# Designing a minibinder against an XRE-family helix-turn-helix domain

The target was the XRE-family helix-turn-helix domain of a DNA-binding transcriptional regulator from Bacteroidota.

Target sequence: MAKTIYSKRRNFLSARLIQARETAGLTQTQFAEAGIISQTELSKIENGQRRVEFLLLLDLAELYAQPIEFFIPPQE

Starting minibinder: QNKKEIKKQKKKVLKVVKKTKKVIKKAKKVVKKKDKEKVRAIAAQVEHYEKIARYSESLRKLKSVEKLLKIQMRQLKKLIKKAKKNQ

In silico complex, binder last:
Amino acid sequence: MAKTIYSKRRNFLSARLIQARETAGLTQTQFAEAGIISQTELSKIENGQRRVEFLLLLDLAELYAQPIEFFIPPQE
Amino acid sequence: QNKKEIKKQKKKVLKVVKKTKKVIKKAKKVVKKKDKEKVRAIAAQVEHYEKIARYSESLRKLKSVEKLLKIQMRQLKKLIKKAKKNQ
Repeated sequence: MAKTIYSKRRNFLSARLIQARETAGLTQTQFAEAGIISQTELSKIENGQRRVEFLLLLDLAELYAQPIEFFIPPQE
Repeated sequence: QNKKEIKKQKKKVLKVVKKTKKVIKKAKKVVKKKDKEKVRAIAAQVEHYEKIARYSESLRKLKSVEKLLKIQMRQLKKLIKKAKKNQ
């Protein structure tokens, strides 16, 4: 359950990372074969246990074929 | 010398792109409706990886794309095999 605005943003990012990977047709293990991130670390960022560093997010967006805006929570 | 390695890896990745596109054509002909969406998604991803292969100057990225293309080619071959089994 999200308790802060930071928790909500992290949950949004985690959900979009999962969606991007699955849309690309890849399991965590398959993507880890690409050598950008280990399966364990990918699991941690996908379930919100670890922050996603910005340069890593740029690489993920490119390799998943998603614009970076896909991962940015909407602003009001 | 780093440019020489990047050029060599670009050629390698583009060769895999060509092979994967041939498998996509085969898959489009034989897969059923539910798997056509998967084939279209893979085809779009392969077009994206081709752009990376042509324009990236990152050896790490080019190596990653080569591996991802091979994974997607294996997925396509599984879909083809499934479609032929269900004929």

Every structure and every effect on binding described here came from computation rather than experiment.

## The middle of binder helix 3

Round 1 put alanine in place of Ser64, which lay against the target's Ala34 and Ile36 and hydrogen-bonded to the Ala34 backbone. Predicted binding moved upward, and the variant became the parent, the design on which further substitutions were made. Alanine kept both packing contacts without the hydrogen bond, suggesting that a small nonpolar group suited this spot better than a hydroxyl.

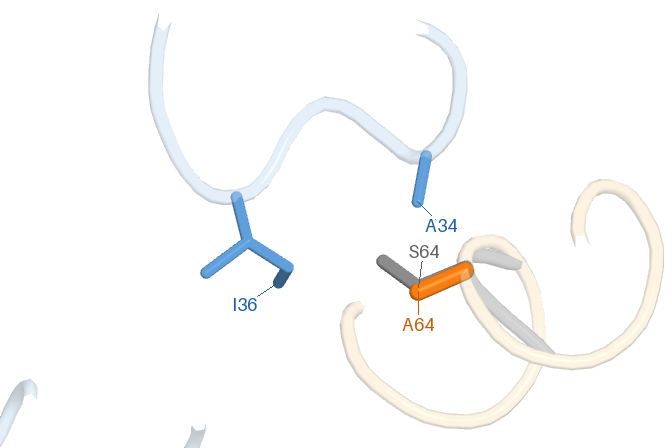
Alanine in place of Ser64 beside target Ala34 and Ile36, with the old side chain in gray, the new one in orange and target residues in blue. Each close-up shows one of several predicted models, with close polar atoms joined by dashes; the description keeps to bonds found in a majority of the models.

Round 2 combined aspartate in place of Leu68 with proline in place of Ile71. The leucine had nestled among the target's Leu26, Phe31, Ala34 and Leu63, while the isoleucine met Gln30 and Glu33. The predicted effect on binding was severely detrimental, and the parent stayed. The variant could not be placed reliably on the target. Burying a carboxylate is costly and proline disrupts helices, so either could have been responsible.

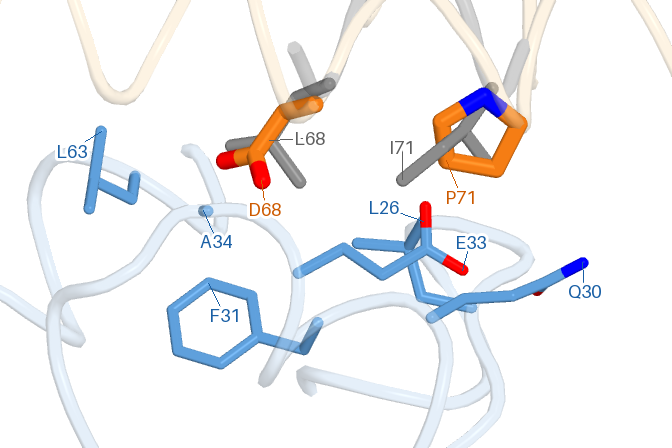
Aspartate in place of Leu68 and proline in place of Ile71, overlaid on the earlier pose near target Leu26, Gln30, Phe31, Glu33, Ala34 and Leu63.

Round 3 tried methionine in place of Leu68, within that same hydrophobic patch. In terms of predicted binding, it was a step backward and was dropped. Methionine reached target Leu26, Phe31 and Ala34 but not Leu63, and the binder's Gln45 and Gln72 lost hydrogen bonds to the target backbone. Branched leucine probably filled the site better than a flexible, unbranched chain.

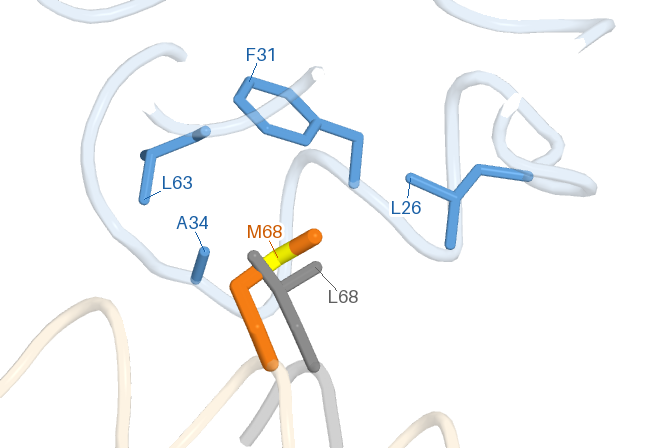
Methionine in place of Leu68, with target Leu26, Phe31, Ala34 and Leu63.

## Helix 2 and the neighboring face of helix 3

Round 4 introduced threonine in place of Ala41, which grazed target Thr23, and methionine in place of Gln45, which hydrogen-bonded to the backbone of target Leu63. The direction of predicted binding was upward, and this pair was carried forward. Threonine only brushed target Thr23, Ala24 and Gly25, whereas methionine settled against Ala24, Tyr64 and Ala65. That nonpolar packing was a plausible source of the gain, although neither substitution was tested alone.

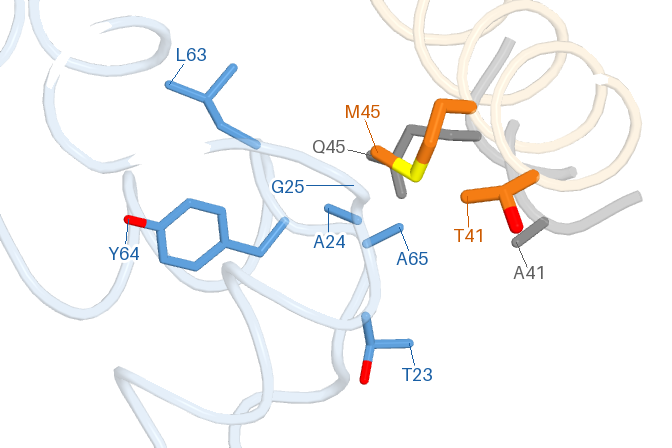
Methionine in place of Gln45 and threonine in place of Ala41, with target Thr23, Ala24, Gly25, Leu63, Tyr64 and Ala65.

Round 5 placed phenylalanine at the binder's His48 and tyrosine at its Ala64. The histidine had hydrogen-bonded to the backbone of target Glu62 and touched Ala65; the alanine had rested on Ile36. The computed effect was strongly unfavorable, and both were discarded. Phenylalanine met target Glu62 and Ala65 but could not supply the hydrogen bond. Tyrosine contacted Gly35, Ile36 and Leu63, while the binder's Tyr49, Arg60 and Leu68 lost packing, perhaps because the large ring crowded the interface.

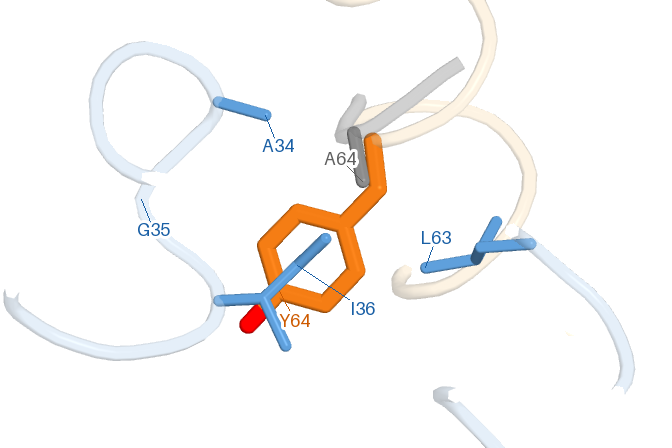
Tyrosine in place of Ala64, with target Ala34, Gly35, Ile36 and Leu63.

Round 6 paired arginine in place of Lys61, a salt-bridge partner of target Glu62, with phenylalanine in place of Leu68 in the hydrophobic patch. Predicted binding fell below that of the parent, which was retained. Arginine bridged to both Asp59 and Glu62 of the target, and phenylalanine preserved leucine's partners. However, the binder's Tyr49, Ala64 and Lys67 lost packing. The ring may have displaced its neighbors, though contacts gained elsewhere left the explanation uncertain.

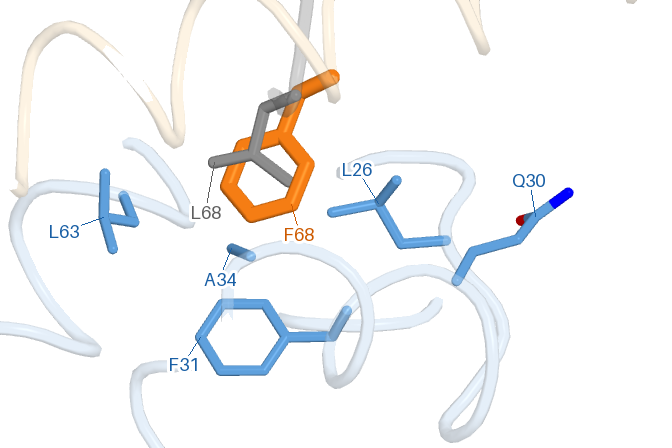
Phenylalanine in place of Leu68, with target Leu26, Gln30, Phe31, Ala34 and Leu63.

Round 7 used valine in place of His48 and lysine in place of Ile52. Both old residues engaged target Glu62, histidine through a backbone hydrogen bond and isoleucine through packing. Predicted binding dropped sharply, so the parent stood. Valine touched only target Ala65, while lysine formed a salt bridge with Glu62. As in round 5, a large loss accompanied removal of the histidine's hydrogen bond, which suggested, without isolating it, that this bond mattered.

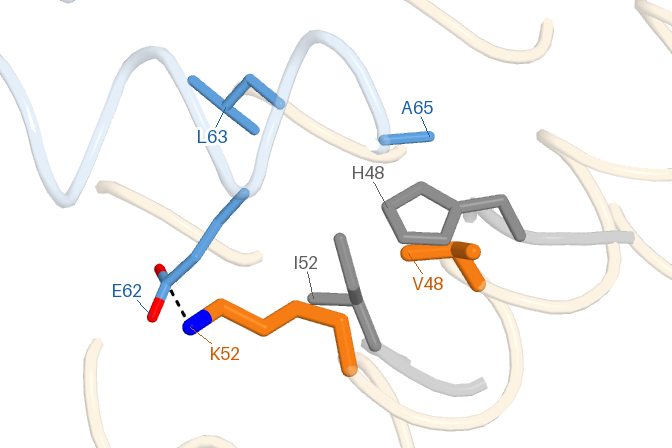
Valine in place of His48 and lysine in place of Ile52, with target Glu62, Leu63 and Ala65.

## Along helix 3 and the end of helix 2

Round 8 brought leucine in place of Lys67, which leaned on target Ala34, and glutamate in place of Leu68, which occupied the adjoining hydrophobic patch. The effect on modelled binding was highly detrimental, and the pair was set aside. No dependable bound arrangement emerged. A negative charge among nonpolar target residues was the likelier cause, although the change at binder position 67 may have contributed.

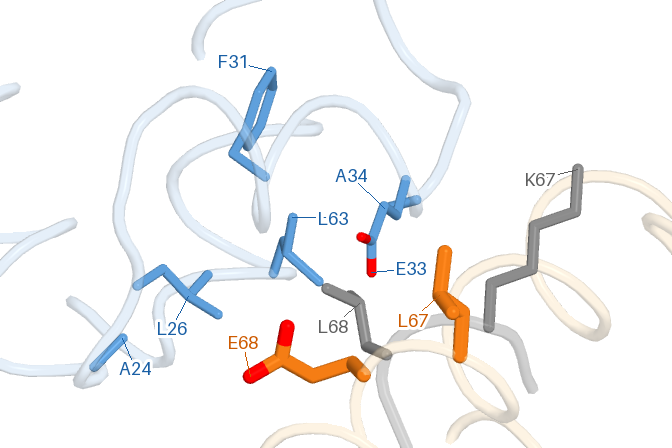
Glutamate in place of Leu68 and leucine in place of Lys67, with target Ala24, Leu26, Phe31, Glu33, Ala34 and Leu63.

Round 9 tested glycine in place of Ala53, a helix 2 residue with no persistent target contact. In predicted binding, this was neither a gain nor a loss, and alanine was kept. Glycine made no lasting contact either, consistent with a position outside the interface.

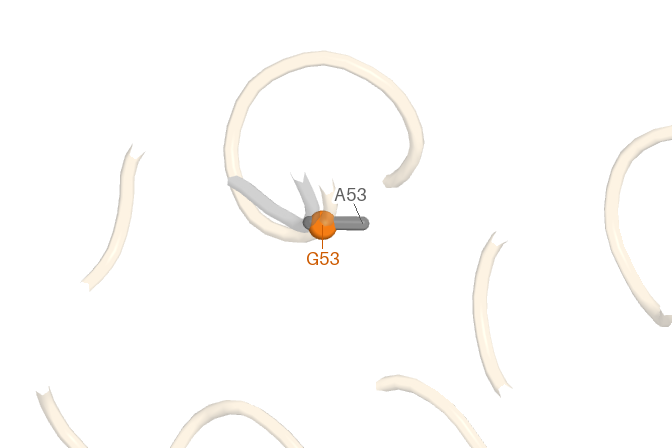
Glycine in place of Ala53, with no target residue near enough to be shown.

Round 10 combined leucine in place of Lys61 with tyrosine in place of Gln72. The lysine had paired with target Glu62, and the glutamine had only skimmed Ala24 and Leu26. Predicted binding rose, making this variant the new parent. Leucine gave up the salt bridge but lay against target Asp59, Glu62 and Leu63. Tyrosine hydrogen-bonded to the Ala24 backbone and covered Leu26, while the binder's Thr41 and Ala64 gained packing. Closer contact at either site could have explained the result.

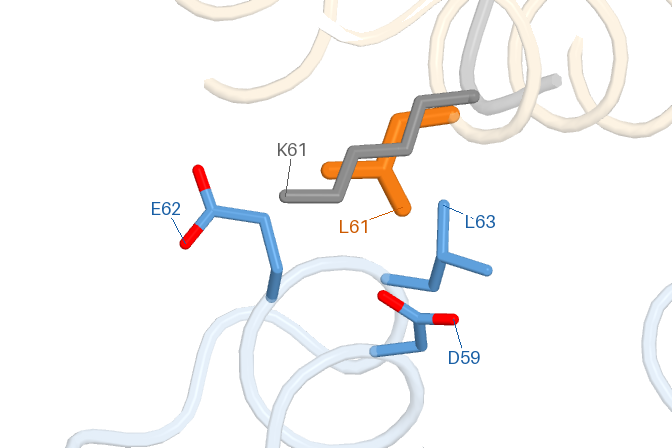
Leucine in place of Lys61, with target Asp59, Glu62 and Leu63.

## The rim and the hydrophobic patch

Round 11 put isoleucine in place of Thr41, which touched target Ala24, and leucine in place of Ile52, which touched target Glu62. The predicted effect was neutral, and neither was adopted. Isoleucine maintained the Ala24 contact, while leucine scarcely reached Glu62. These peripheral positions appeared tolerant of modest changes in shape.

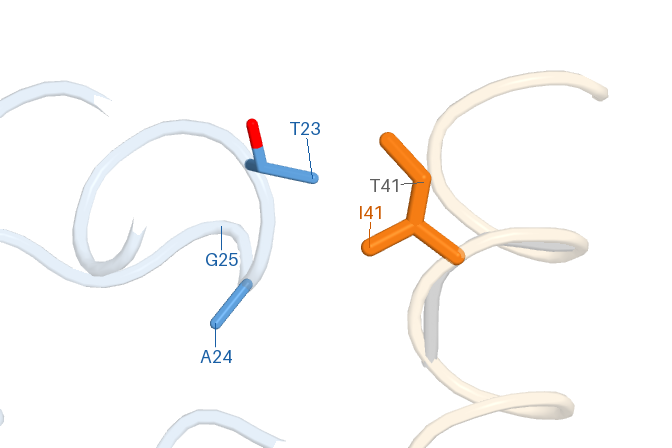
Isoleucine in place of Thr41, with target Thr23, Ala24 and Gly25.

Round 12 tried tyrosine in place of Ile52, beside target Glu62, and alanine in place of Val65, which lightly brushed target Leu63. The variant was computed to bind about as well as the parent and was not kept. Both new residues retained the old contacts, and the binder's His48 and Tyr55 gained hydrogen bonds to Glu62. Such bonds may have added little because water competes well for an exposed carboxylate.

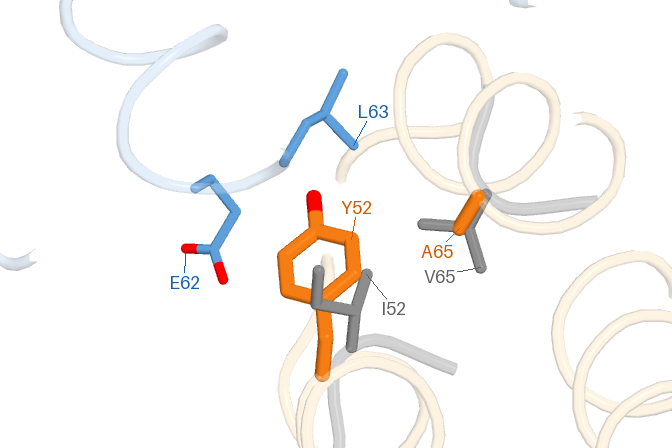
Tyrosine in place of Ile52 and alanine in place of Val65, with target Glu62 and Leu63.

Round 13 introduced leucine in place of Ile71, which lay across target Gln30 and Glu33. Predicted binding moved in neither direction, so isoleucine remained. Leucine held only Gln30, and the binder's Leu68 lost target Leu26. Meanwhile, binder Lys67 picked up Glu33 and binder Ala64 picked up Ala34, so the small shifts may have cancelled.

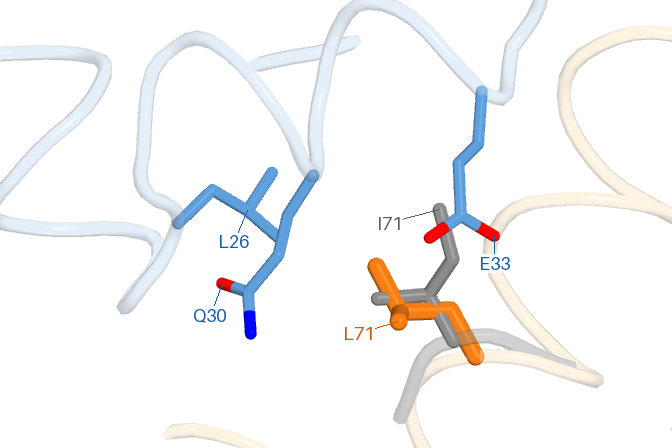
Leucine in place of Ile71, with target Leu26, Gln30 and Glu33.

Round 14 made a single substitution, glutamate in place of Leu68, the residue seated among target Leu26, Phe31, Ala34 and Leu63. Its predicted effect was severely detrimental, and it was rejected. Again, no trustworthy complex was obtained. Glutamate alone was therefore enough to produce the kind of loss seen in round 8, probably because it removed hydrophobic packing and offered a charge with no partner.

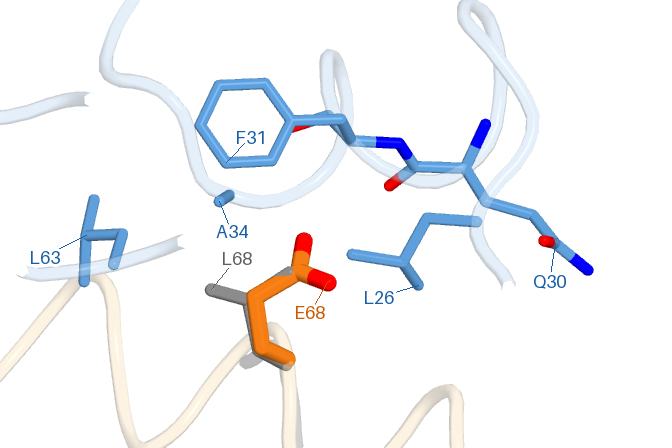
Glutamate in place of Leu68, overlaid on the earlier pose near target Leu26, Gln30, Phe31, Ala34 and Leu63.

## Around the target's Glu62 and Ala24

Round 15 placed lysine at both Arg60 and Leu61 of the binder. Arginine had touched target Ile36 and formed a salt bridge with Asp59; leucine had met Asp59, Glu62 and Leu63. Predicted binding was level with that of the parent, which was kept. Lys60 reproduced arginine's contacts, and Lys61 restored the salt bridge to Glu62. Leucine thus seemed dispensable, pointing indirectly to the binder's Tyr72 as the main contributor in round 10.

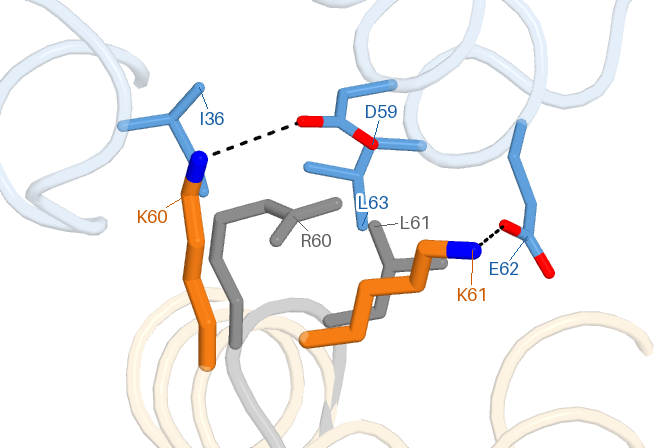
Lysine in place of both Leu61 and Arg60, with target Ile36, Asp59, Glu62 and Leu63.

Round 16 paired valine in place of Leu61, which spanned target Asp59, Glu62 and Leu63, with glutamate in place of Ala64, which touched target Ile36 and Leu63. Predicted binding went down, and the pair was dropped. Valine made no sustained target contact, glutamate retained only Ile36, and the binder's Arg60 and Leu68 lost packing. Either valine's short reach or a charge beside the hydrophobic patch could have been responsible.

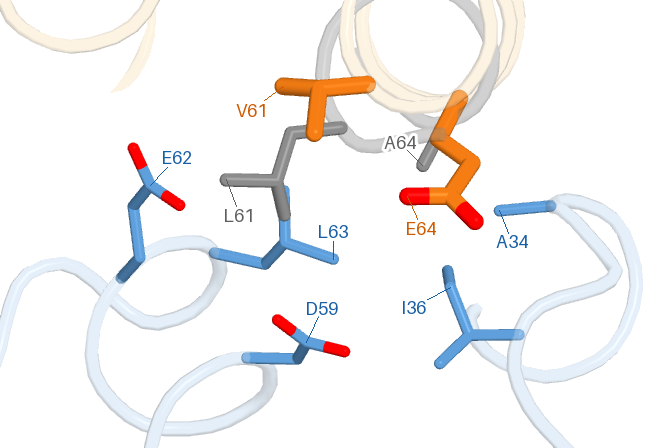
Glutamate in place of Ala64 and valine in place of Leu61, with target Ala34, Ile36, Asp59, Glu62 and Leu63.

Round 17 used asparagine in place of Thr41, next to target Ala24, and methionine in place of Ile52, next to target Glu62. The computed effect on binding was neutral, leaving the parent unchanged. Methionine preserved the Glu62 contact, while asparagine had no regular partner. The threonine's contact therefore appeared to matter little, favoring binder Met45 as the explanation for round 4.

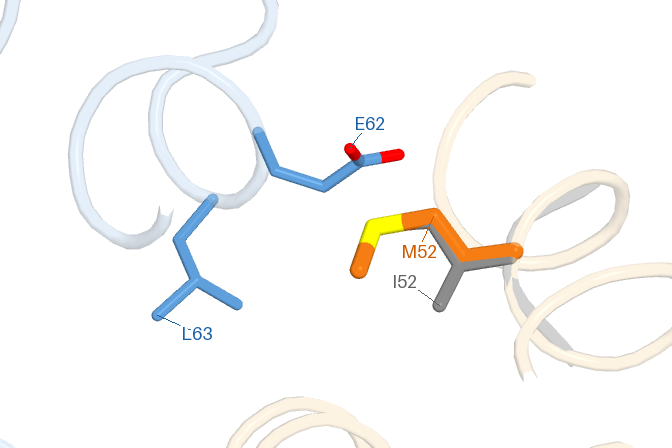
Methionine in place of Ile52, with target Glu62 and Leu63.

Round 18 combined methionine in place of Ile52, again at target Glu62, with histidine in place of Tyr72, which hydrogen-bonded to the backbone of target Ala24 and covered Leu26. In predicted binding, this was neither an advance nor a setback, and the parent stayed. Methionine additionally reached target Leu63, although the binder's Thr41 and Tyr49 lost packing. Histidine kept both of tyrosine's interactions, suggesting that either ring could serve.

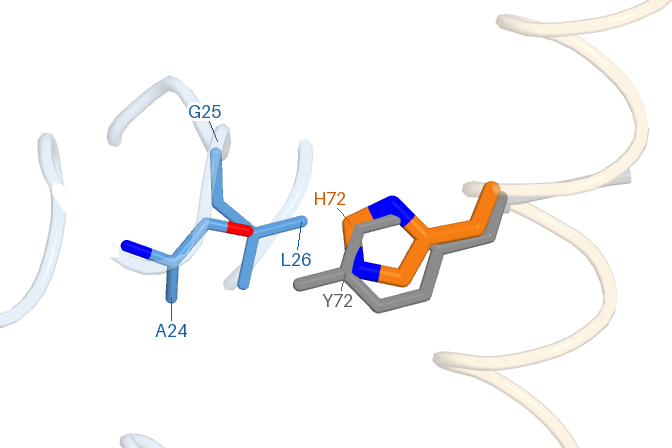
Histidine in place of Tyr72, with target Ala24, Gly25 and Leu26.

## The interface as a whole

The best design was the one from round 10, carrying Thr41, Met45, Leu61, Ala64 and Tyr72. It was predicted to bind far better than the starting design, with a confidently modelled interface.

Final sequence: QNKKEIKKQKKKVLKVVKKTKKVIKKAKKVVKKKDKEKVRTIAAMVEHYEKIARYSESLRLLKAVEKLLKIYMRQLKKLIKKAKKNQ

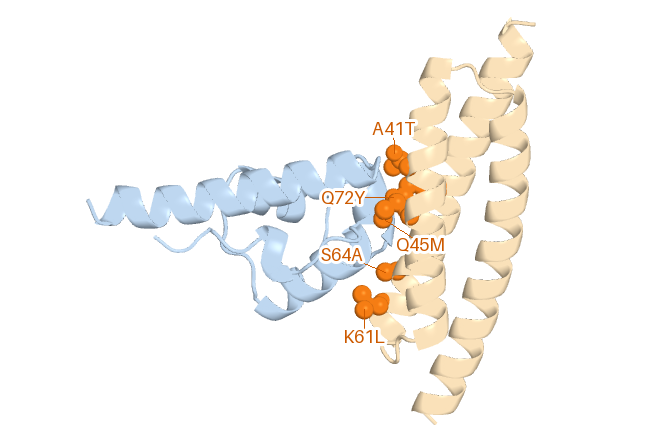
The final complex, with the target in pale blue, the binder in pale orange and side chains that differ from the start as orange spheres.

The predictions favored a nonpolar center on binder helix 3. Leucine at position 68 suited the target's Leu26, Phe31, Ala34 and Leu63, and every variant that replaced it fared worse. Beside it, position 64 favored a small alanine against target Ile36 and Leu63.

Around this center, the predictions favored methionine at binder position 45, against target Ala24, Tyr64 and Ala65, and hydrogen-bonding rings directed at the target backbone: histidine at 48 for Glu62, and tyrosine or histidine at 72 for Ala24. This evidence came from paired substitutions. Binder Tyr49 and Gln75 also bonded to the target backbone, and Arg74 paired with target Glu33, but none was varied.

The rim was more permissive in the predictions. Binder position 41 accepted threonine, isoleucine or asparagine, 52 several hydrophobic residues, 60 arginine or lysine, 61 leucine or lysine, and 71 isoleucine or leucine. Above all, the predictions argued against an acidic residue at 68. With less certainty, they also disfavored bulk or charge at 64, proline within helix 3, and giving up the hydrogen bond from His48, a loss that an added salt bridge to target Glu62 did not appear to offset.